Nanobody substitutions against a glycosyltransferase family 2 protein

Target, a glycosyltransferase family 2 protein from Enterobacteriaceae: MSETSLVSVYITTRNRPDMLDRALASLTKQTFRNFEVLICNDNSEAKYLSYYTNVIEKYNNSFNGLVYIVNENTMGACYSRNILIHQAKGEFVTGLDDDDYFFRKDLNFLFHLVS

Starting nanobody binder, numbered sequentially along the chain: QVQLQESGGGLEQPGGSLRLSCATSGVTGNIKSLGWYRQAPGKQRELVATFLGDRIRIYADFVEGRFTISRDNAKNTVYLQMNGLRPEDTAVYYCHALIENYELGTEDDYWGQGTQVTVSS

Backbone model:
């Protein structure tokens, strides 16, 4: 793997736009910058949809690429991860877990480099 | 005046590929979104893929990684690369732009004429 390889960071989310915002904010602080972000919103309740749109637009220019997918039905984390991986363009793919959605998972390599 | 001109539709076999193009002209406002919708017979028009602003790509879940939206700003053109085509992808595909109207403080929708994509069963 070359030191300049593109990394794809995938995030699944449901009903927690505030936690997505926090995850994205933490990614903007990474010193490694050659990554894209892919997000799947797993059929969040309608009351959250505008909040999700606002969060996504807030980071419009913060990353090399940002992909956003909304599931029409609740399909679960495994399905959501798989559709993001199929869209990913990176040579290396890694997940970003949200404690509230996927419980206690850290961002992998990227967050440990910055904190 | 805004014009959206699609090309690249046609007949393909299952598993095949097509690349749709939409050339834009006459745009004087901010493009808020630019992308692709489709409408199959007897169904409502549905989002396939669109850019939101310059860098955010939004895909429908049924795309399942098979389609990729891209753009060439020098040519004012947005593309939809369609791989792994399935018979259920058969539809008229429409280019769509949402553009700010600064004078009215509103956002206006613009649609192309549509291009037919047919995937044989």
């Amino acid at each position: 793997m070359s030191e300049t390889s593109l990394v794809s960071v995938y995030i699944t989310t449901r009903n927690r736009p505030d936690m997505l915002d926090r995850a994205l904010a933490s990614l903007t602080k990474q010193t490694f910058r050659n990554f894209e972000v892919l997000i799947c919103n797993d059929n969040s309740e309608a009351k959250y949809l505008s909040y999700y749109t606002n969060v996504i637009e807030k980071y419009n220019n913060s990353f090399n690429g940002l992909v956003y997918i909304v599931n029409e039905n609740t399909m679960g984390a495994c399905y959501s991860r798989n559709i993001l991986i199929h869209q990913a363009k990176g040579e290396f793919v890694t997940g970003l877990d949200d404690d509230d959605y996927f419980f206690r998972k850290d961002l992998n390599f990227l967050f440990h480099l910055v904190s | 005046q805004v014009q959206l001109q699609e090309s690249g539709g046609g007949l393909e076999q299952p598993g095949g590929s097509l690349r749709l193009s939409c050339a834009t002209s006459g745009v004087t406002g901010n493009i808020k979104s630019l992308g692709w919708y489709r409408q199959a017979p007897g169904k409502q028009r549905e989002l396939v893929a669109t850019f939101l602003g310059d860098r955010i790509r939004i895909y429908a879940d049924f795309v399942e990684g098979r389609f990729t939206i891209s753009r060439d700003n020098a040519k004012n053109t947005v593309y939809l690369q369609m791989n792994g085509l399935r018979p259920e992808d058969t539809a008229v595909y429409y280019c769509h732009a949402l553009i700010e109207n600064y004078e009215l403080g509103t956002e206006d929708d613009y649609w192309g004429q549509g291009t037919q994509v047919t995937v044989s069963s």

Every structure and outcome here is computed from predicted complexes, not measured.

1. Can p.Leu52Ile + p.Ile58Val be regarded as beneficial for engaging the target? Prediction: No, it is strongly detrimental. In the starting binder's CDR2, Leu52 rests against target Glu57 and Ile58 against target Tyr68. The variant has no reliable docked position. Both substitutions are conservative, so exact side-chain shape may matter, though neither is tested alone. The starting design remains the current lead.

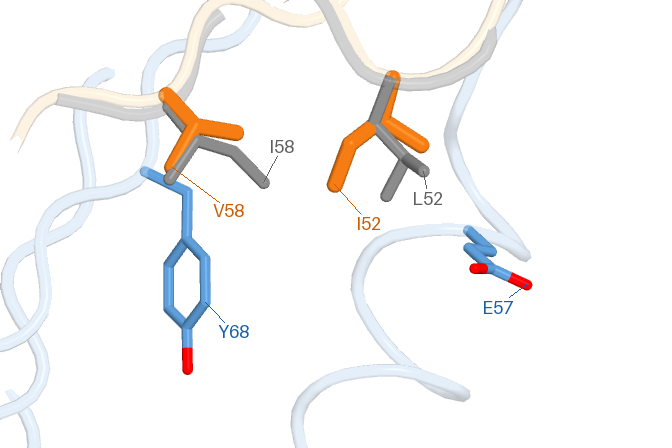
p.Leu52Ile + p.Ile58Val laid onto the earlier pose, with old side chains gray, new ones orange, and target Glu57 and Tyr68 blue. The close-ups each come from a single predicted structure, whose polar contacts are dashed; the text counts only contacts that most of the models share.

2. Is p.Arg55Tyr + p.Ile56Val + p.Ile58Ser + p.Tyr59Phe a good or bad idea for binding? Prediction: A bad idea; binding drops. In CDR2, binder position 55 trades a hydrogen bond to the target's Phe63 backbone for contact with Asn61. Binder Val56 keeps its predecessor's contacts and Ser58 adds a hydrogen bond, but Phe59 loses target Ile69 and Gln87. New backbone bonds to target Val70 apparently fail to compensate.

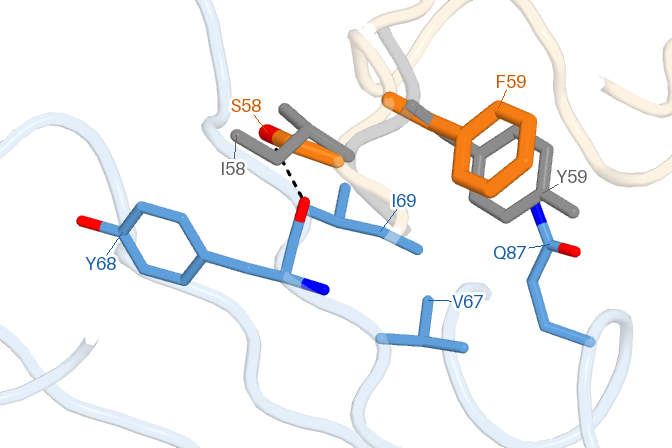
p.Tyr59Phe and p.Ile58Ser with target Val67, Tyr68, Ile69 and Gln87.

3. Is binding tighter or looser after p.Tyr59Glu? Prediction: Much looser. Binder Tyr59 pairs its backbone with target Tyr68 and lays its side chain against Val67, Ile69 and Gln87. With glutamate, no convincing complex emerges. A negative charge probably sits poorly on this largely hydrophobic patch.

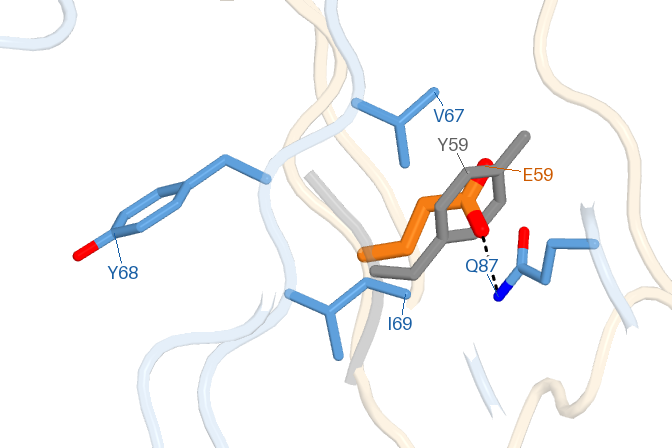
p.Tyr59Glu with target Val67, Tyr68, Ile69 and Gln87.

4. Does p.Gly53Arg sacrifice binding strength? Prediction: No, strength improves greatly. Binder Gly53, in CDR2, only grazes target Asn60, whereas arginine reaches the helical Glu57 and forms a salt bridge. Binder Asp54 and Arg55 also gain hydrogen bonds to target Asn60. The long, positive side chain seems to anchor the loop against the helix. This variant becomes the current lead.

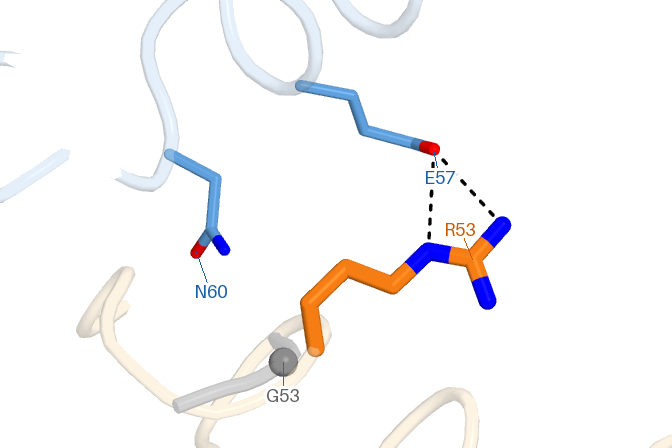
p.Gly53Arg with target Glu57 and Asn60.

5. Is binding diminished in the p.Lys32Gly variant? Prediction: Yes, severely. Binder Lys32, in CDR1, makes only marginal contact with target Glu57, so contacts alone do not explain why the variant cannot be placed confidently. Losing a positive charge near that glutamate, or loosening the loop, could be responsible.

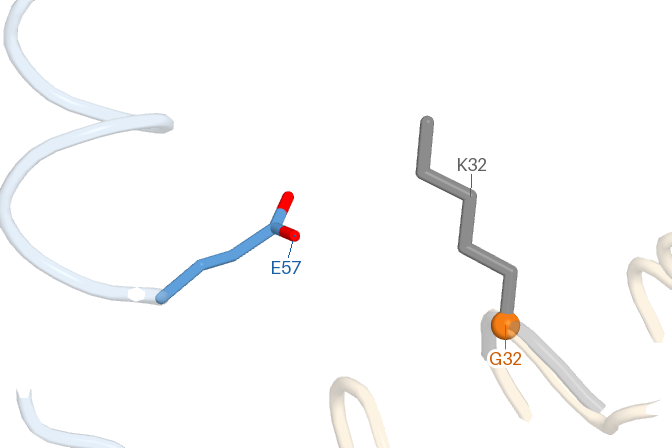
p.Lys32Gly laid onto the earlier pose, with target Glu57.

6. How does p.Arg53Lys + p.Arg55Pro + p.Ile58Leu + p.Tyr59Phe alter the interaction? Prediction: It is greatly diminished. The substitutions affect the binder's salt bridge to target Glu57, its hydrogen bonds to Asn60 and Phe63, and its packing around Tyr68. No dependable pose remains. Proline restricts the backbone and cannot donate a hydrogen bond, but its share of the loss is unknown.

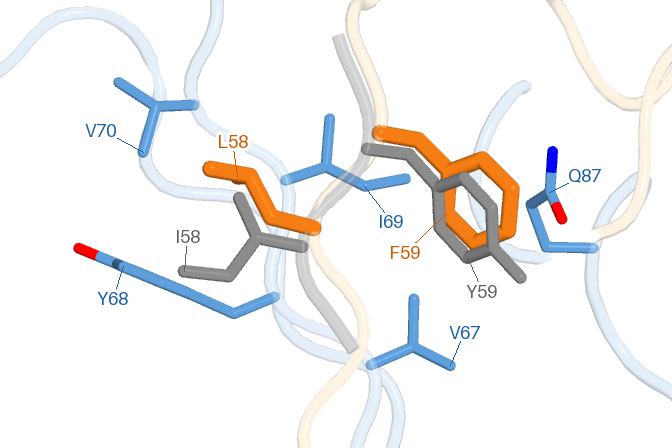
p.Tyr59Phe and p.Ile58Leu with target Val67, Tyr68, Ile69, Val70 and Gln87.

7. Can p.Arg53Gln + p.Arg55Lys be considered beneficial? Prediction: No, it is detrimental to binding. Binder Gln53 hydrogen-bonds to target Asn60 in place of the Glu57 salt bridge. Binder Lys55 bonds to target Asn61, giving up Asn60 and Phe63. Together, these polar contacts appear to be worth less than those they replace.

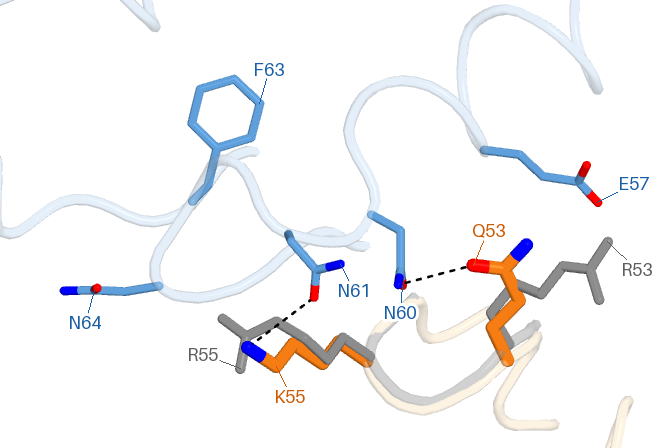
p.Arg55Lys and p.Arg53Gln with target Glu57, Asn60, Asn61, Phe63 and Asn64.

8. Is p.Arg53Leu a good or bad idea for binding? Prediction: A bad idea; affinity falls. Leucine touches target Glu57 and Asn60 but cannot form a salt bridge, and binder Arg55 loses a hydrogen bond to the Asn60 backbone. This single substitution suggests that filling the space is no replacement for pairing the charge.

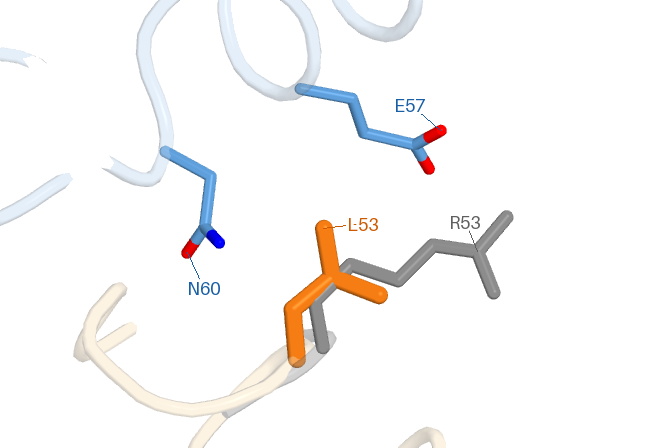
p.Arg53Leu with target Glu57 and Asn60.

9. Is binding tighter or looser after p.Lys32Arg + p.Asp54Glu? Prediction: Tighter. Binder Arg32 turns a glancing contact into a second salt bridge with target Glu57, against which binder Arg53 and Ile56 now also pack. Binder Glu54 gives up the aspartate's hydrogen bond to target Asn60. The new bridge is a plausible source of the gain, though it is not isolated. Both substitutions enter the current lead.

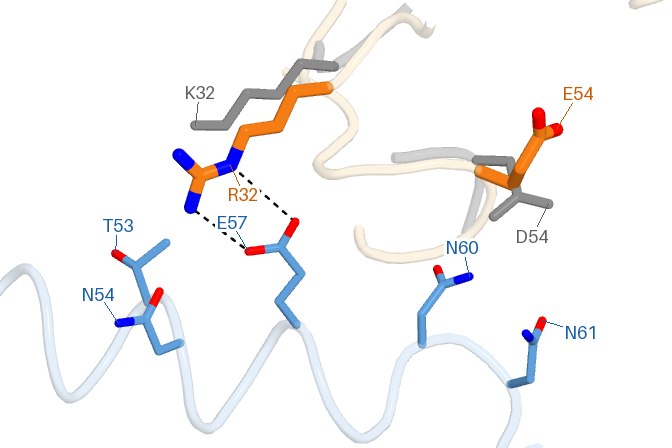
p.Lys32Arg and p.Asp54Glu with target Thr53, Asn54, Glu57, Asn60 and Asn61.

10. Does p.Arg53Tyr + p.Arg57Met + p.Ile58Gly + p.Tyr59Arg sacrifice binding strength? Prediction: Yes, a great deal. The binder docks differently, with Met57 against target Phe92, Thr94, Leu110 and Val114, and Arg59 bridging to target Glu91. The substituted residues abandon target Glu57 and the strand around Tyr68. Plausible new contacts evidently need not add up to a better interface.

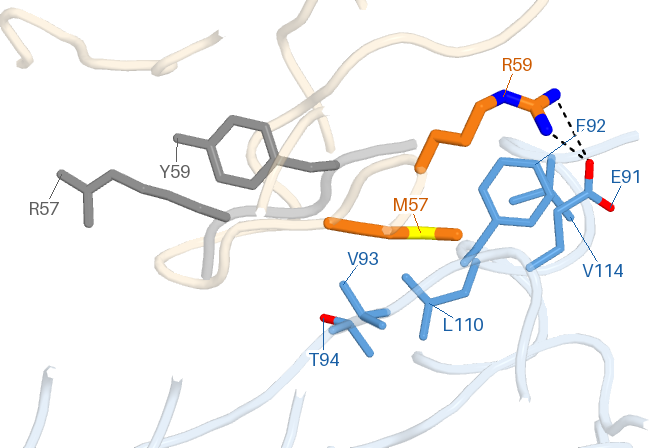
p.Arg57Met and p.Tyr59Arg, with the old binder laid onto the new pose beside target Glu91, Phe92, Val93, Thr94, Leu110 and Val114.

11. Is binding diminished in the p.Leu52Phe + p.Arg55Trp variant? Prediction: Yes, greatly. Binder Phe52 adds contact with target Thr53. Binder Trp55 stays against target Asn60 and Asn61 but loses the arginine's hydrogen bonds to the Asn60 and Phe63 backbones, and binder Ile56 slips off target Glu57. Two bulky rings may disturb the loop's fit, despite added contacts with target Ile69 and Gln87.

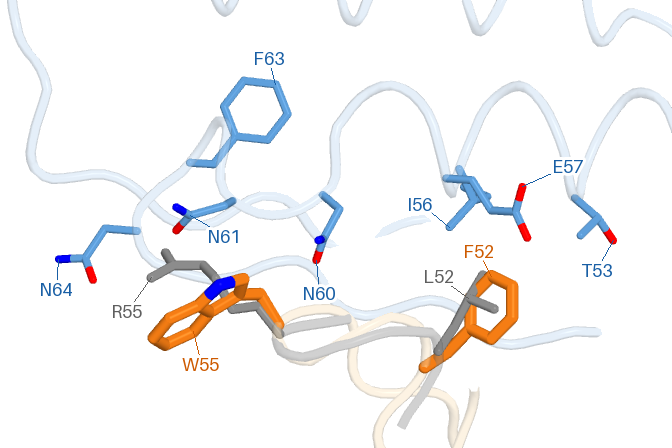
p.Arg55Trp and p.Leu52Phe with target Thr53, Ile56, Glu57, Asn60, Asn61 and Phe63.

12. How does p.Arg32Glu + p.Tyr59Leu alter the interaction? Prediction: It is sharply diminished. Binder Glu32 makes no stable contact and is probably repelled by target Glu57, its former partner. Binder Leu59 keeps target Val67 and Tyr68 but loses Gln87, while binder Arg53 and Arg55 lose contacts with target Asn60. Charge reversal is the likelier cause.

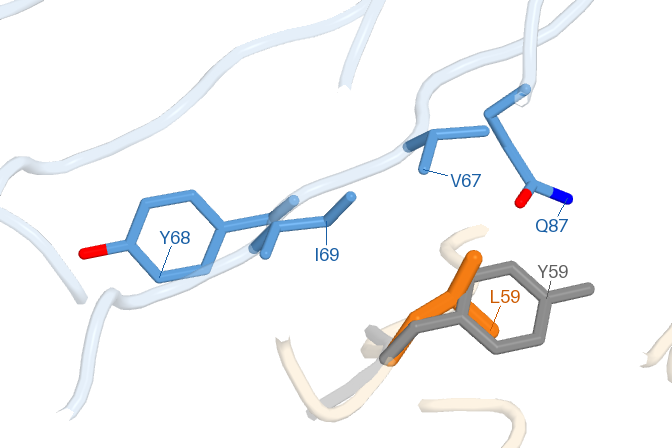
p.Tyr59Leu with target Val67, Tyr68, Ile69 and Gln87.

13. Can p.Arg32Tyr + p.Thr106Gly be regarded as beneficial? Prediction: No, it is very detrimental to binding. Binder Tyr32 offers target Glu57 a hydrogen bond and packing instead of a salt bridge, and binder Arg53 and Ile56 stop packing there. Binder position 106, in CDR3, has no lasting contact either way. Lost charge pairing is the natural suspect, although glycine could act indirectly.

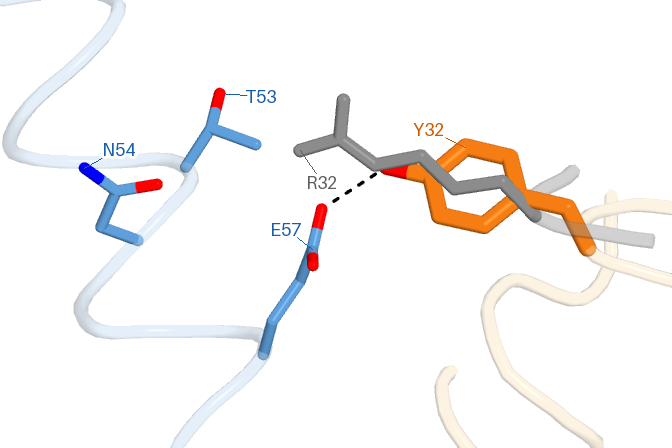
p.Arg32Tyr with target Thr53, Asn54 and Glu57.

14. Is p.Thr28Ile + p.Ser33Phe + p.Arg55His + p.Tyr59Ser a good or bad idea for binding? Prediction: A good idea; affinity rises. In the binder's CDR1, Ile28 stays clear of the target, while Phe33 newly packs against target Thr53, as does binder Leu52. Binder His55 retains packing and a backbone bond with target Asn60. Binder Ser59 sheds the tyrosine's packing, but it and framework Asp61 gain backbone bonds to target Val70, and Asp61 also bonds to target Tyr79. A smaller residue may let the strands pair more closely, though no substitution can be credited alone. All four enter the current lead.

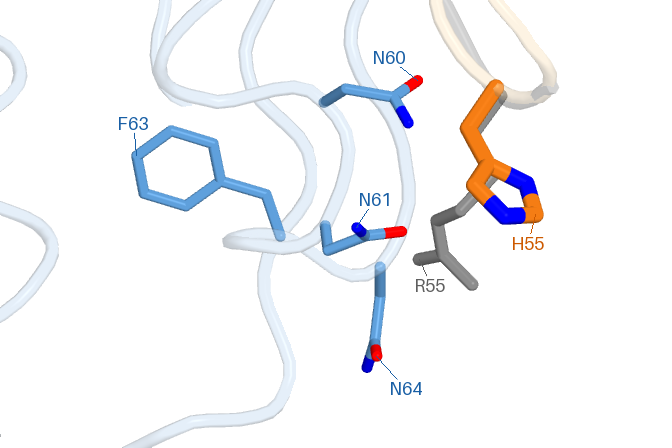
p.Arg55His with target Asn60, Asn61, Phe63 and Asn64.

15. Is binding tighter or looser after p.Ile56Ser? Prediction: Far looser. Binder Ile56 nestles among the target's Ile56, Glu57, Asn60 and Leu66, between helix and strand. With serine, the pose becomes uncertain. A small polar side chain probably leaves this partly hydrophobic niche unfilled.

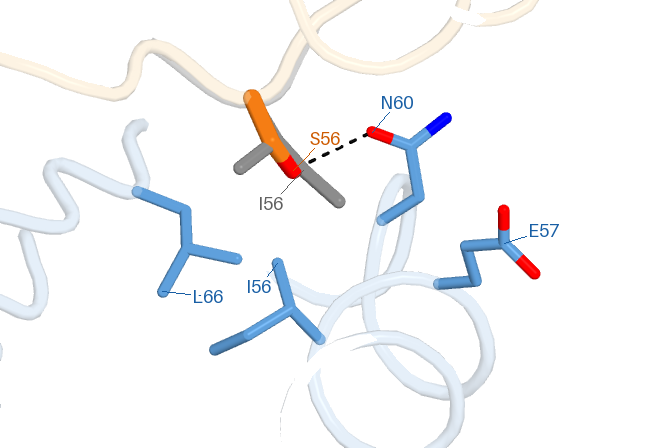
p.Ile56Ser with target Ile56, Glu57, Asn60 and Leu66.

16. Does p.Phe33Thr + p.His55Asn + p.Arg57Gly + p.Ile58Met sacrifice binding strength? Prediction: Yes, heavily. The replaced binder residues contact target Thr53, Asn60, Leu66 and Tyr68, and the variant finds no credible placement. Binder Arg57 pairs through its backbone, which glycine might make too flexible, but the four effects cannot be separated.

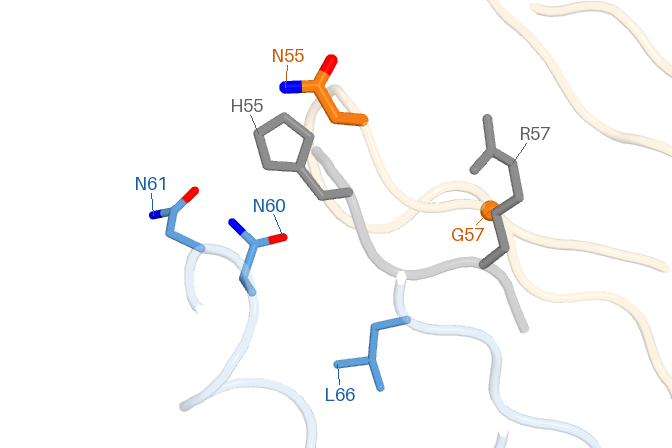
p.His55Asn and p.Arg57Gly laid onto the earlier pose, with target Asn60, Asn61 and Leu66.

17. Is binding diminished in the p.Arg32Asn + p.His55Tyr variant? Prediction: Yes, drastically. In the current lead, Arg32 bridges to target Glu57 and hydrogen-bonds to Asn54, while His55 rests on target Asn60. The variant yields no trustworthy complex. Short, neutral asparagine cannot supply the bridge, and the larger tyrosine may add to the loss.

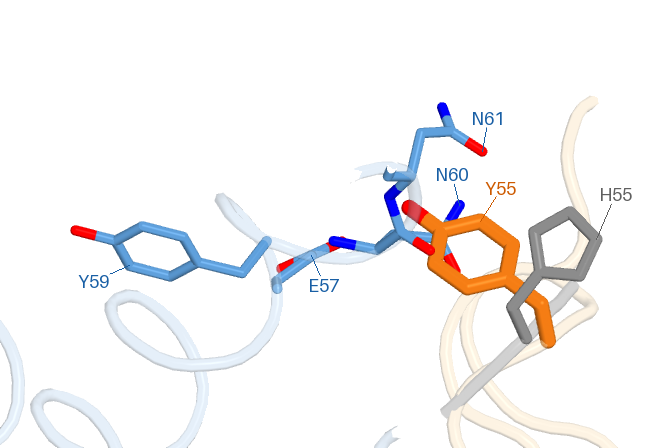
p.His55Tyr laid onto the earlier pose, with target Glu57, Tyr59, Asn60 and Asn61.

18. How does p.Ile56Phe + p.Ser59Gly alter the interaction? Prediction: It is greatly diminished, with no well-defined pose. Phenylalanine may overfill the niche beside target Ile56 and Leu66, while glycine may loosen the backbone that pairs with target Tyr68 and Val70. Either or both could be responsible.

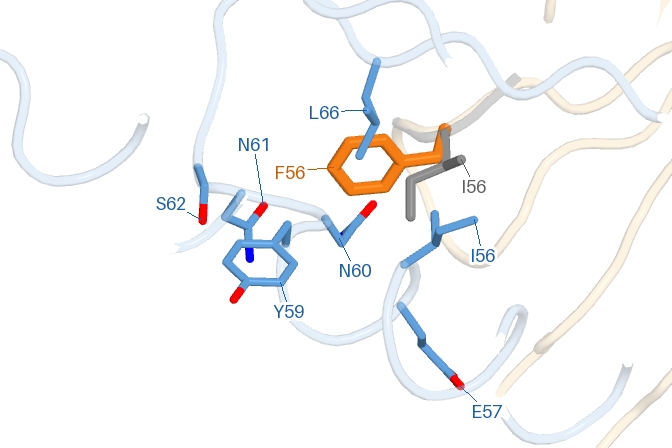
p.Ile56Phe laid onto the earlier pose, with target Ile56, Glu57, Asn60 and Leu66.

19. Can p.Leu52Tyr be considered beneficial? Prediction: No, it is highly detrimental to binding. Binder Leu52 fits against target Thr53 and Glu57, and with tyrosine the binder no longer docks convincingly. The ring is probably too bulky, consistent with the loss seen when phenylalanine is tried here in combination.

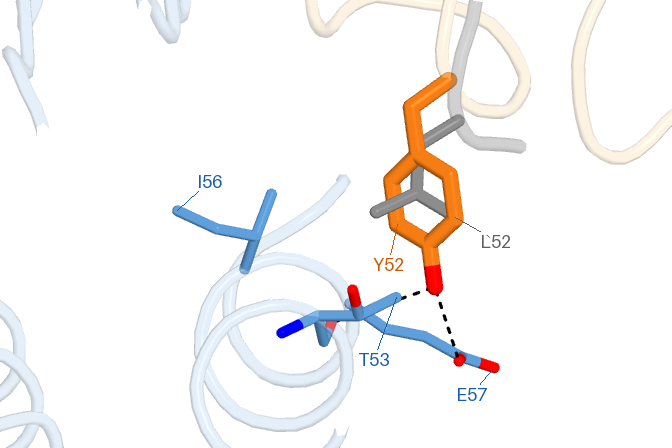
p.Leu52Tyr with target Thr53, Ile56 and Glu57.

The best design overall comes from trial 14 and carries p.Thr28Ile + p.Lys32Arg + p.Ser33Phe + p.Gly53Arg + p.Asp54Glu + p.Arg55His + p.Tyr59Ser. Its interface is modelled with confidence, and it is predicted to bind far better than the start.

Final sequence: QVQLQESGGGLEQPGGSLRLSCATSGVIGNIRFLGWYRQAPGKQRELVATFLREHIRISADFVEGRFTISRDNAKNTVYLQMNGLRPEDTAVYYCHALIENYELGTEDDYWGQGTQVTVSS

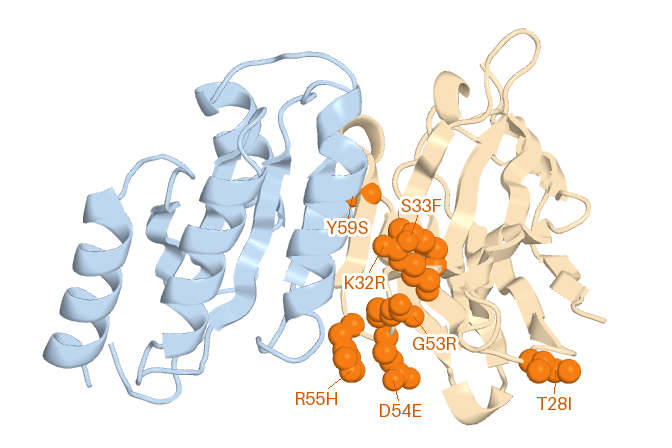
The final complex, with the target pale blue, the binder pale orange and side chains that differ from the start as orange spheres.

Against the target's helix, the predictions favor arginines at binder positions 32 and 53, both paired with target Glu57. They also favor medium-sized aliphatic side chains: binder Leu52 against the helix, and binder Ile56 between helix and strand. Binder Phe33 on target Thr53 and His55 on target Asn60 belong to the best combination, though neither is tested alone.

Along the target's strand, the predictions favor backbone pairing from binder positions 57, 59 and 61 to target Leu66, Tyr68 and Val70, with binder Ile58 resting on Tyr68. Serine suffices at binder position 59. They disfavor removing the positive charge at binder positions 32 or 53, a large ring at 52, a small polar residue at 56 and glutamate at 59. Glycine in the pairing strand and large aromatics at 55 or 56 also warrant caution, although they appear only alongside other substitutions.